# Editing a minibinder against a CBS domain protein

Our target is a CBS domain containing protein from Chloroflexota.

Target sequence: MKNQRVADWMSTPAIVIAPTTTLAEAQRLMEQRRIRRLPVVENGKLIGIITRGDLRAAQPADTTLSYYEWRALLDRVTVVECMTRHVVTITPDASALDAARLMLTYKIGGLPVVDDEGRVIGIITESDLFRLQIALATGGEARDAERPTLICHHCGAVLRGRSLDTISRDDQCWRCHYHLHRCDNCRYFDSIACMLDRPERHTAIPGRDCPCFVYLVTQEQGAER

Starting binder sequence: MAEMEREAYKLYDRIKEARKDGEKDIYEYYDVDNDDLDDGGSVSIEVYFDPKTDTLEIYIENDDGDELYGKLSNVSREDLKYFLQLAAMM

Here is the predicted structure of the unmutated complex.
């Protein structure tokens, strides 16, 4: 872990929410994206973090509320009311060992990764560090390695996420800030032109609007020289 | 949770003895409640060590149904400590 950087193992792009996001919206986003932590960002700055544990703690432990009454409560409470404000963070250039030590010291399962400008560019978790240890170990093998390693084809930065469908039209590369929904990252682009029959439809709106876009997955397994 | 480092060291002492013997497998199961974590829950950890191949297998499942599997050769004392501590945080 000492020679491994946070940037190489973090989940990126970061999935973040606004302080006005409701607890119901946060819960749904966590379920849909299969994530347990959401950094809260206001005006480009990290102001807090909300976890699935925070959502569980917001539920009455012994209540006479019906399911519908409880769900209505979640629609009215915002994340700013329940979030942790003193967020432990880490930089992309920090070592994975530093991340592990912070997690163990503060008893937290995930750290927002912030850049020199204070932007949240990713999250590194205990699961990421566990996979890292297996990848570095002599004779190491893992069976959840079906998460593809994505690459920003504009700058070569490594992008680790839960799956290809977690990359939205608005997502940017953490290193070069290039929108990821562009031809450089598309399966149907051959570095000169679009291979589809109607290429003019793929340039209409910069950064996110081609309806045919499919992220080009490049894996080292089976790669030819 | 507070004892996972101690459990890791106890397991490593048994691995050292199994390496000397060469025949006796080790199976361990840990059921960890994470009341102290900010995103808390429970996790089960199964560990199998085969001294004939010097391999350690770790299977982890949390209360959300998330699963991880890892297989390692020639595990060190520090690697085992971090494996179990990080697994217990899932």

Every structure and every shift in binding that follows is a computed prediction, unconfirmed by measurement.

## Step 1: Asp79Gly + Phe83Tyr

We begin in the binder's second helix, where Asp79 grazes target Gln133 and Phe83 rests against target Phe130 and Gln133. The model reports greatly impaired binding, so we keep the parent, our best design so far. No reliable pose emerges. Glycine may loosen the helix, or tyrosine's hydroxyl may fit poorly; this pair cannot tell us which.

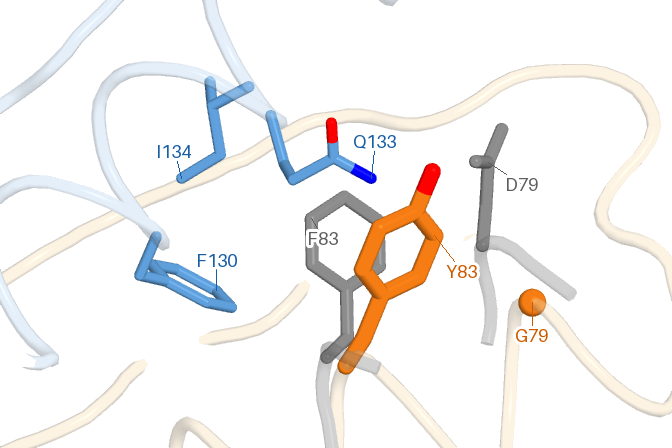
Asp79Gly + Phe83Tyr beside target Phe130, Gln133 and Ile134, with old side chains gray, new ones orange and target residues blue. Here and below, any dashes link polar atoms that lie close in one sampled model; some don't hold up in repeat predictions, and the text doesn't count them.

## Step 2: Asp38Tyr + Tyr69Gln

Asp38, in a binder loop, touches target Thr51 and Ile108, its backbone hydrogen-bonding to the threonine. Tyr69, on the binder's fourth strand, lies against target Arg143 and pairs backbones with it. In the prediction, these edits render the binder far less sticky, and the parent stays. We have no trustworthy pose, though losing a negative charge near a basic patch could contribute.

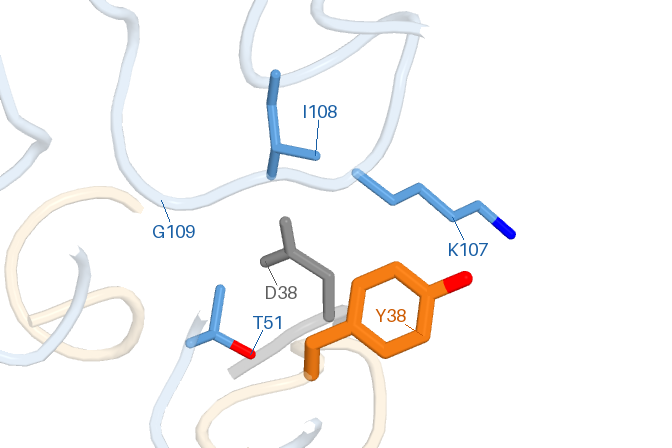
Asp38Tyr among target Thr51, Lys107, Ile108 and Gly109.

## Step 3: Phe83Tyr

Now take Phe83Tyr alone, adding a hydroxyl to the ring that meets target Phe130 and Gln133. As modelled, the binder may well bind much as before, and we retain the parent. Tyrosine keeps both contacts and adds target Ile134. Since it seems tolerated, the loss in step 1 probably involves Asp79Gly, alone or in combination.

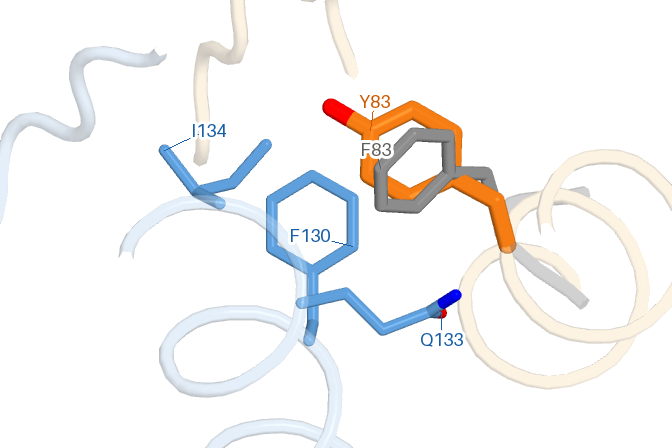
Phe83Tyr beside target Phe130, Gln133 and Ile134.

## Step 4: Asp39Gln + Phe83Asn

The binder's loop residue Asp39 forms a salt bridge with target Arg37 and touches target Thr51, while its Phe83 sits on target Phe130 and Gln133. Editing both is expected to lower affinity sharply, so neither edit stays. The model cannot place this variant with confidence. We have removed a charge pair and a hydrophobic contact together, and either could matter.

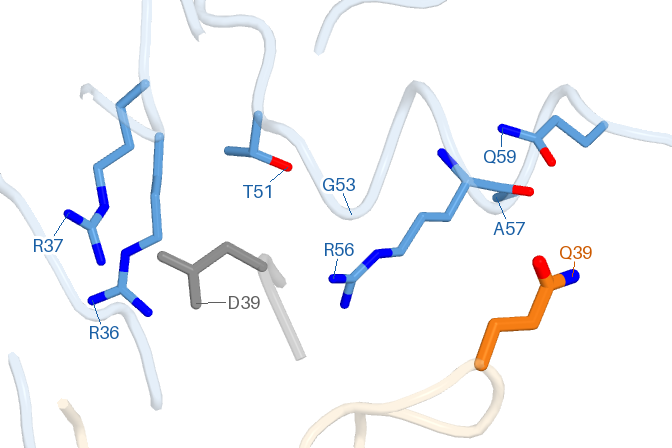
Asp39Gln laid onto the parent's pose, near target Arg37, Thr51 and Arg56.

## Step 5: Leu37Lys

In the same binder loop, Leu37 leans on target Lys107. It would seem that lysine here leaves predicted affinity lower, and the parent stands. There is no dependable pose, but we can infer a reason: a greasy contact gives way to a positive charge beside another positive charge.

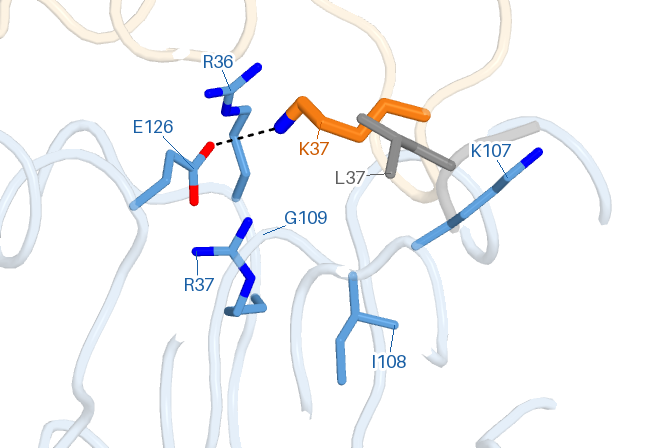
Leu37Lys near target Arg36, Lys107 and Ile108.

## Step 6: Ser73Gln + Phe83Asn

Ser73, on the binder's fourth strand, pairs backbones with target Thr138, and we again replace the ring facing target Phe130 and Gln133. The model returns severely impaired binding and no clear pose, so we drop both edits. Two poor variants now share Phe83Asn. That casts suspicion on a small polar residue here, although neither isolates it.

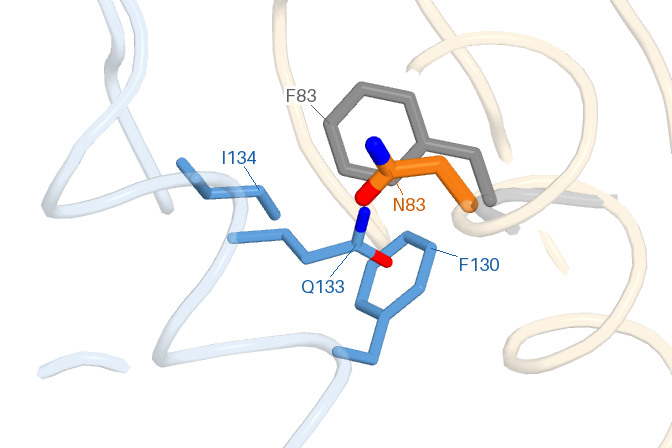
Phe83Asn laid onto the parent's pose, beside target Phe130, Gln133 and Ile134.

## Step 7: Leu68His

Leu68, also on the binder's fourth strand, contacts target Ser127, Phe130 and Asp144. In the computation, histidine renders the binder far stickier, and this variant becomes the parent.

Yet the histidine itself only brushes target Ser127. The new packing appears elsewhere: binder Asp36, Leu37 and Lys71 against target Lys107, Ile108 and Glu141, respectively. Perhaps the binder settles differently, but the local contacts do not explain so large a gain.

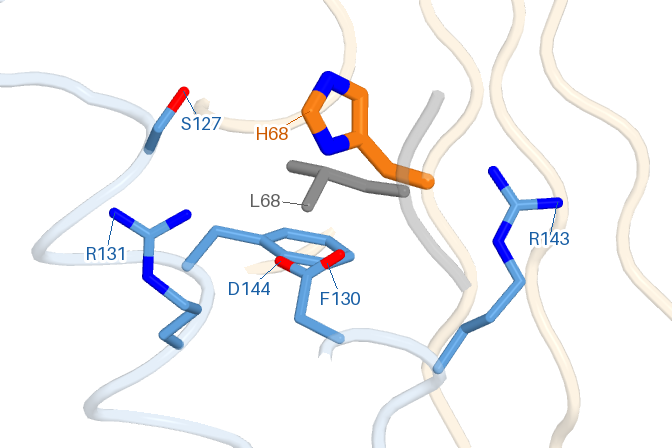
Leu68His among target Ser127, Phe130 and Asp144.

## Step 8: Leu86Phe

Back in the binder's second helix, Leu86 nestles against target Glu126 and Leu129. With phenylalanine, the model suggests, the binder may well bind about as avidly, so leucine stays. The ring trades target Glu126 for target Met1, Ala100, Phe130 and Gln133. There appears to be room for a larger hydrophobic group, but touching more residues brings no evident reward.

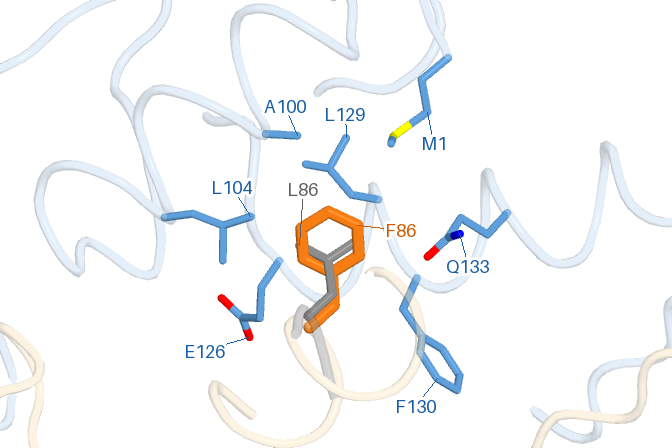
Leu86Phe among target Met1, Ala100, Glu126, Leu129 and Phe130.

## Step 9: Leu72Asn + Gln85Phe

The binder's strand residue Leu72 meets target Ile134 and Ala137, and its helix residue Gln85 meets target Leu104. These edits are expected to lower affinity greatly, and we keep the parent.

Both new residues retain those contacts, and asparagine adds a hydrogen bond to the backbone of target Ile134. Farther off, however, binder residues 37 to 39 lose contacts with target Ile108, Gly109 and Arg56. That may outweigh the gains, though we cannot blame either edit alone.

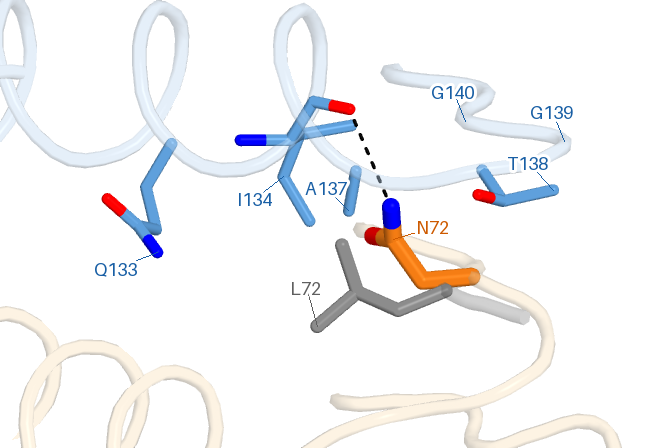
Leu72Asn beside target Ile134, Ala137 and Thr138.

## Step 10: Leu72Ser + Phe83Ile

Here binder Leu72, touching target Ile134 and Ala137, changes along with binder Phe83, which now touches target Phe130, Gln133 and Ile134. It would seem that the pair leaves computed affinity higher, and both edits enter the parent.

Serine makes only glancing contact, while isoleucine holds on to target Gln133 and Ile134. Binder Asp79 and Tyr82 gain contacts with target Gln133, and binder Leu86 reaches target Phe130. Smaller side chains may let the helix seat more closely, but the credit belongs to the pair.

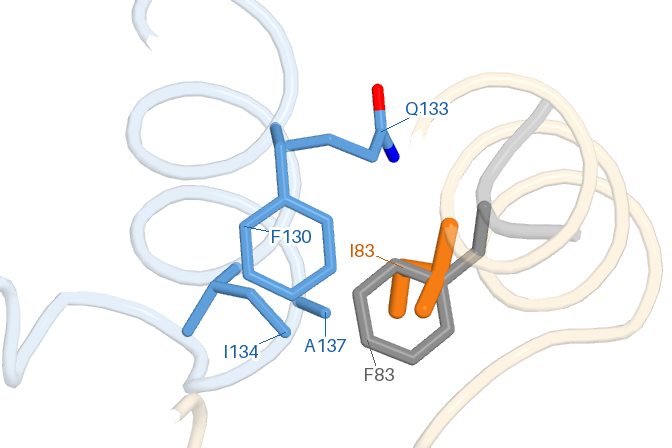
Phe83Ile beside target Phe130, Gln133 and Ile134.

## Step 11: Asp64Tyr

Asp64, in another binder loop, makes a salt bridge with target Arg52. The model gives essentially unaltered binding, and the parent remains. Tyrosine now lies against that arginine, so packing may compensate for the lost charge pair, particularly with binder Asp63 still next door.

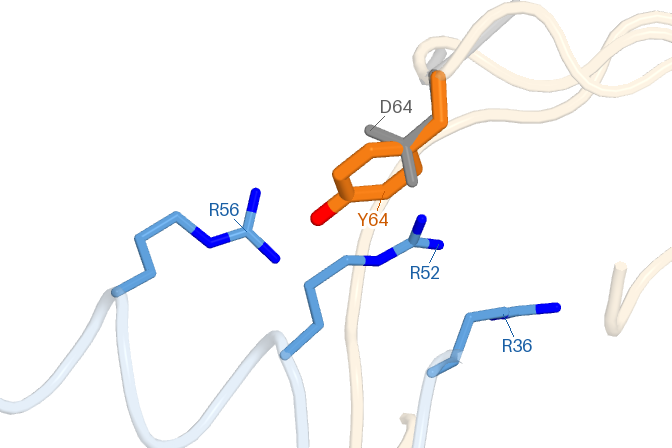
Asp64Tyr near target Arg36, Arg52 and Arg56.

## Step 12: Leu86Arg

Binder Leu86 now touches target Glu126, Leu129 and Phe130. Arginine is predicted to render the binder much less sticky, so we set it aside. No convincing pose results. Despite the nearby glutamate, burying a long, charged side chain among hydrophobic neighbours is probably too costly.

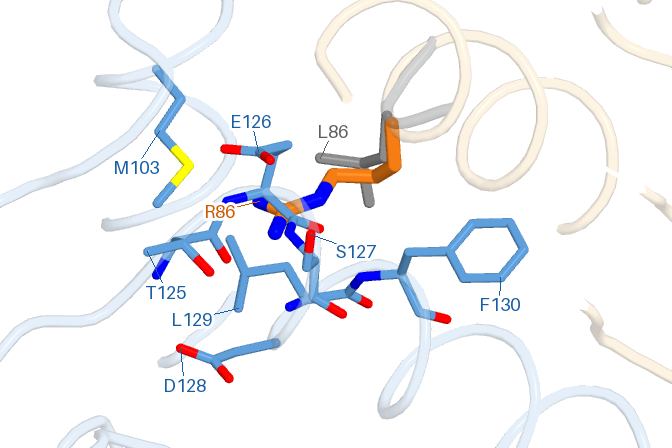
Leu86Arg laid onto the parent's pose, near target Glu126, Leu129 and Phe130.

## Step 13: Asp38Tyr + Tyr82Asn

In this parent, Asp38 forms a salt bridge with target Arg37, touches target Ile108 and hydrogen-bonds to the target backbone at Lys107 and Gly109. The binder's helical Tyr82 spans target Met1, Leu97, Leu104 and Gln133. With both edits, the modelled binder may well bind less avidly, and neither is kept.

The new tyrosine hydrogen-bonds to target Thr84 but gives up the salt bridge, while asparagine retains only target Gln133. Lost charge pairing, lost hydrophobic cover or both could be responsible.

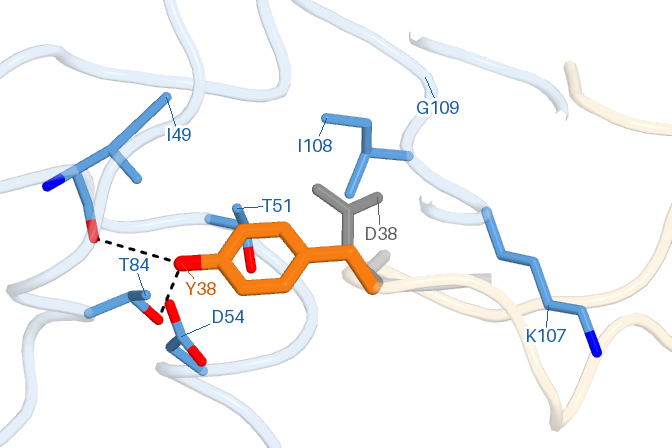
Asp38Tyr among target Thr51, Thr84, Lys107 and Ile108.

## Step 14: Ser72Phe + Ile83Met

Binder Ser72 skims target Ile134, Ala137 and Thr138, while binder Ile83 presses on target Gln133 and Ile134. The pair of edits is expected to lower affinity, so the parent holds.

Phenylalanine contacts target Phe130, Ile134 and Ala137, and methionine keeps only target Gln133. The contacts that binder Asp79, Tyr82 and Leu86 gained in step 10 disappear, which fits the idea that bulk here hinders seating of the helix.

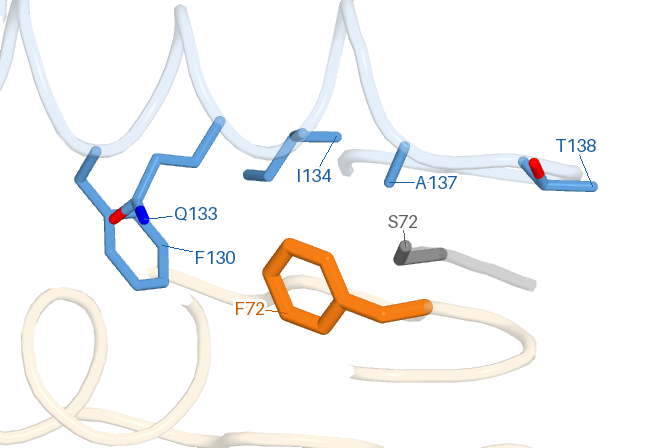
Ser72Phe beside target Phe130, Ile134 and Ala137.

## Step 15: Ser72Asp + Ala87Val

We again edit binder Ser72, at the edge of target Ile134 and Ala137, along with the binder's helical Ala87, which touches target Phe130. Predicted affinity would seem to end up far lower, and we keep the parent. Without a credible pose, we can only suggest that aspartate suits its nonpolar neighbours poorly, or that branched valine crowds the helix.

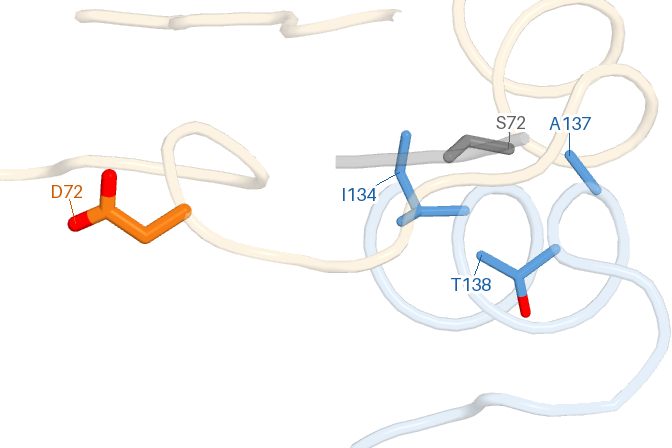
Ser72Asp laid onto the parent's pose, beside target Ile134, Ala137 and Thr138.

## Step 16: Leu86Ser

What about serine in place of binder Leu86, against target Glu126, Leu129 and Phe130? The model's answer is badly impaired binding, so leucine stays. No secure pose is found, but serine probably leaves a hydrophobic site unfilled. Taken with phenylalanine and arginine, it suggests that this position needs nonpolar bulk.

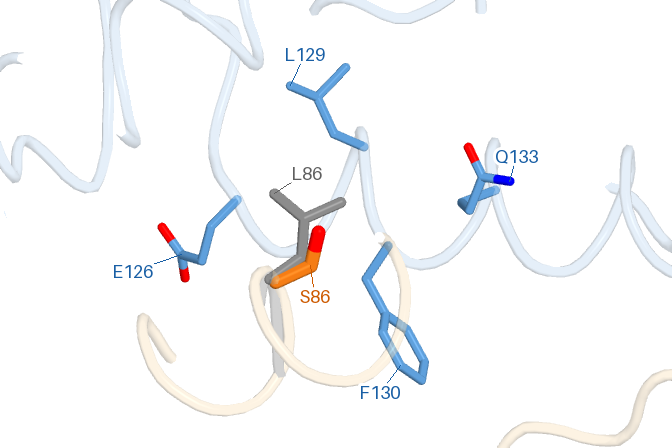
Leu86Ser laid onto the parent's pose, beside target Glu126, Leu129 and Phe130.

## Step 17: Met90Trp

Met90, at the binder's C-terminus, lies along target Glu126, Ser127 and Phe130, its backbone hydrogen-bonded to target Arg36. In the model, tryptophan renders the binder less sticky, and the parent stays. The hydrogen bond survives, but the packing shrinks to target Ser127 alone. A rigid ring presumably cannot follow this surface as flexible methionine does.

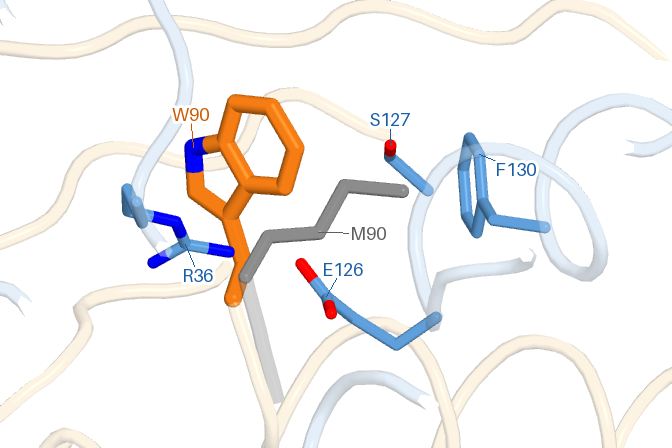
Met90Trp near target Arg36, Glu126, Ser127 and Phe130.

## What this target wants

The best design comes from step 10. It carries Leu68His + Leu72Ser + Phe83Ile and is predicted to bind far better than the start, with a confidently modelled interface.

Final binder sequence: MAEMEREAYKLYDRIKEARKDGEKDIYEYYDVDNDDLDDGGSVSIEVYFDPKTDTLEIYIENDDGDEHYGKSSNVSREDLKYILQLAAMM

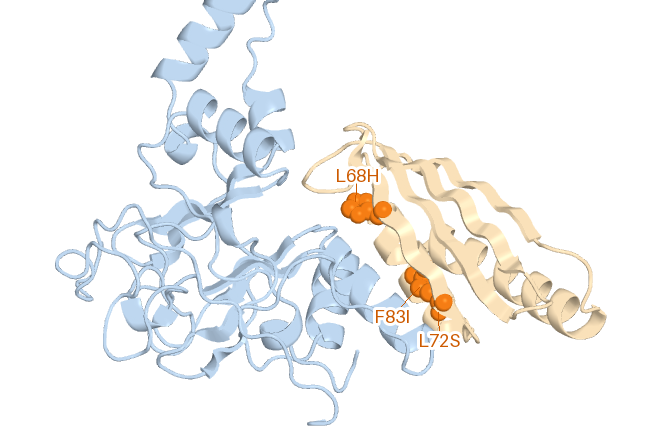
The final complex, with the target pale blue, the binder pale orange and side chains that differ from the start as orange spheres.

The predictions favor a hydrophobic face on the binder's second helix and tail, covering the target around Leu104, Leu129, Phe130 and Ile134. In the binder, that means leucine or phenylalanine at 86 and flexible methionine at 90, supported by Tyr82, Ala87 and Met89, with strand residues Ile58 and Ile60 alongside. They also favor histidine over leucine at 68, and small Ser72 paired with Ile83.

The binder's acidic loops supply the other anchor: Asp36, Asp38, Asp39 and Asp63 pair with target Lys107, Arg37, Arg36 and Arg52, respectively, while binder position 64 tolerates tyrosine.

And what should a binder avoid? The predictions argue against lysine at 37, charged or small polar residues at 86, and tryptophan at 90. More tentatively, because the evidence comes from paired edits, they disfavor tyrosine at 38, glycine at 79 and asparagine at 83.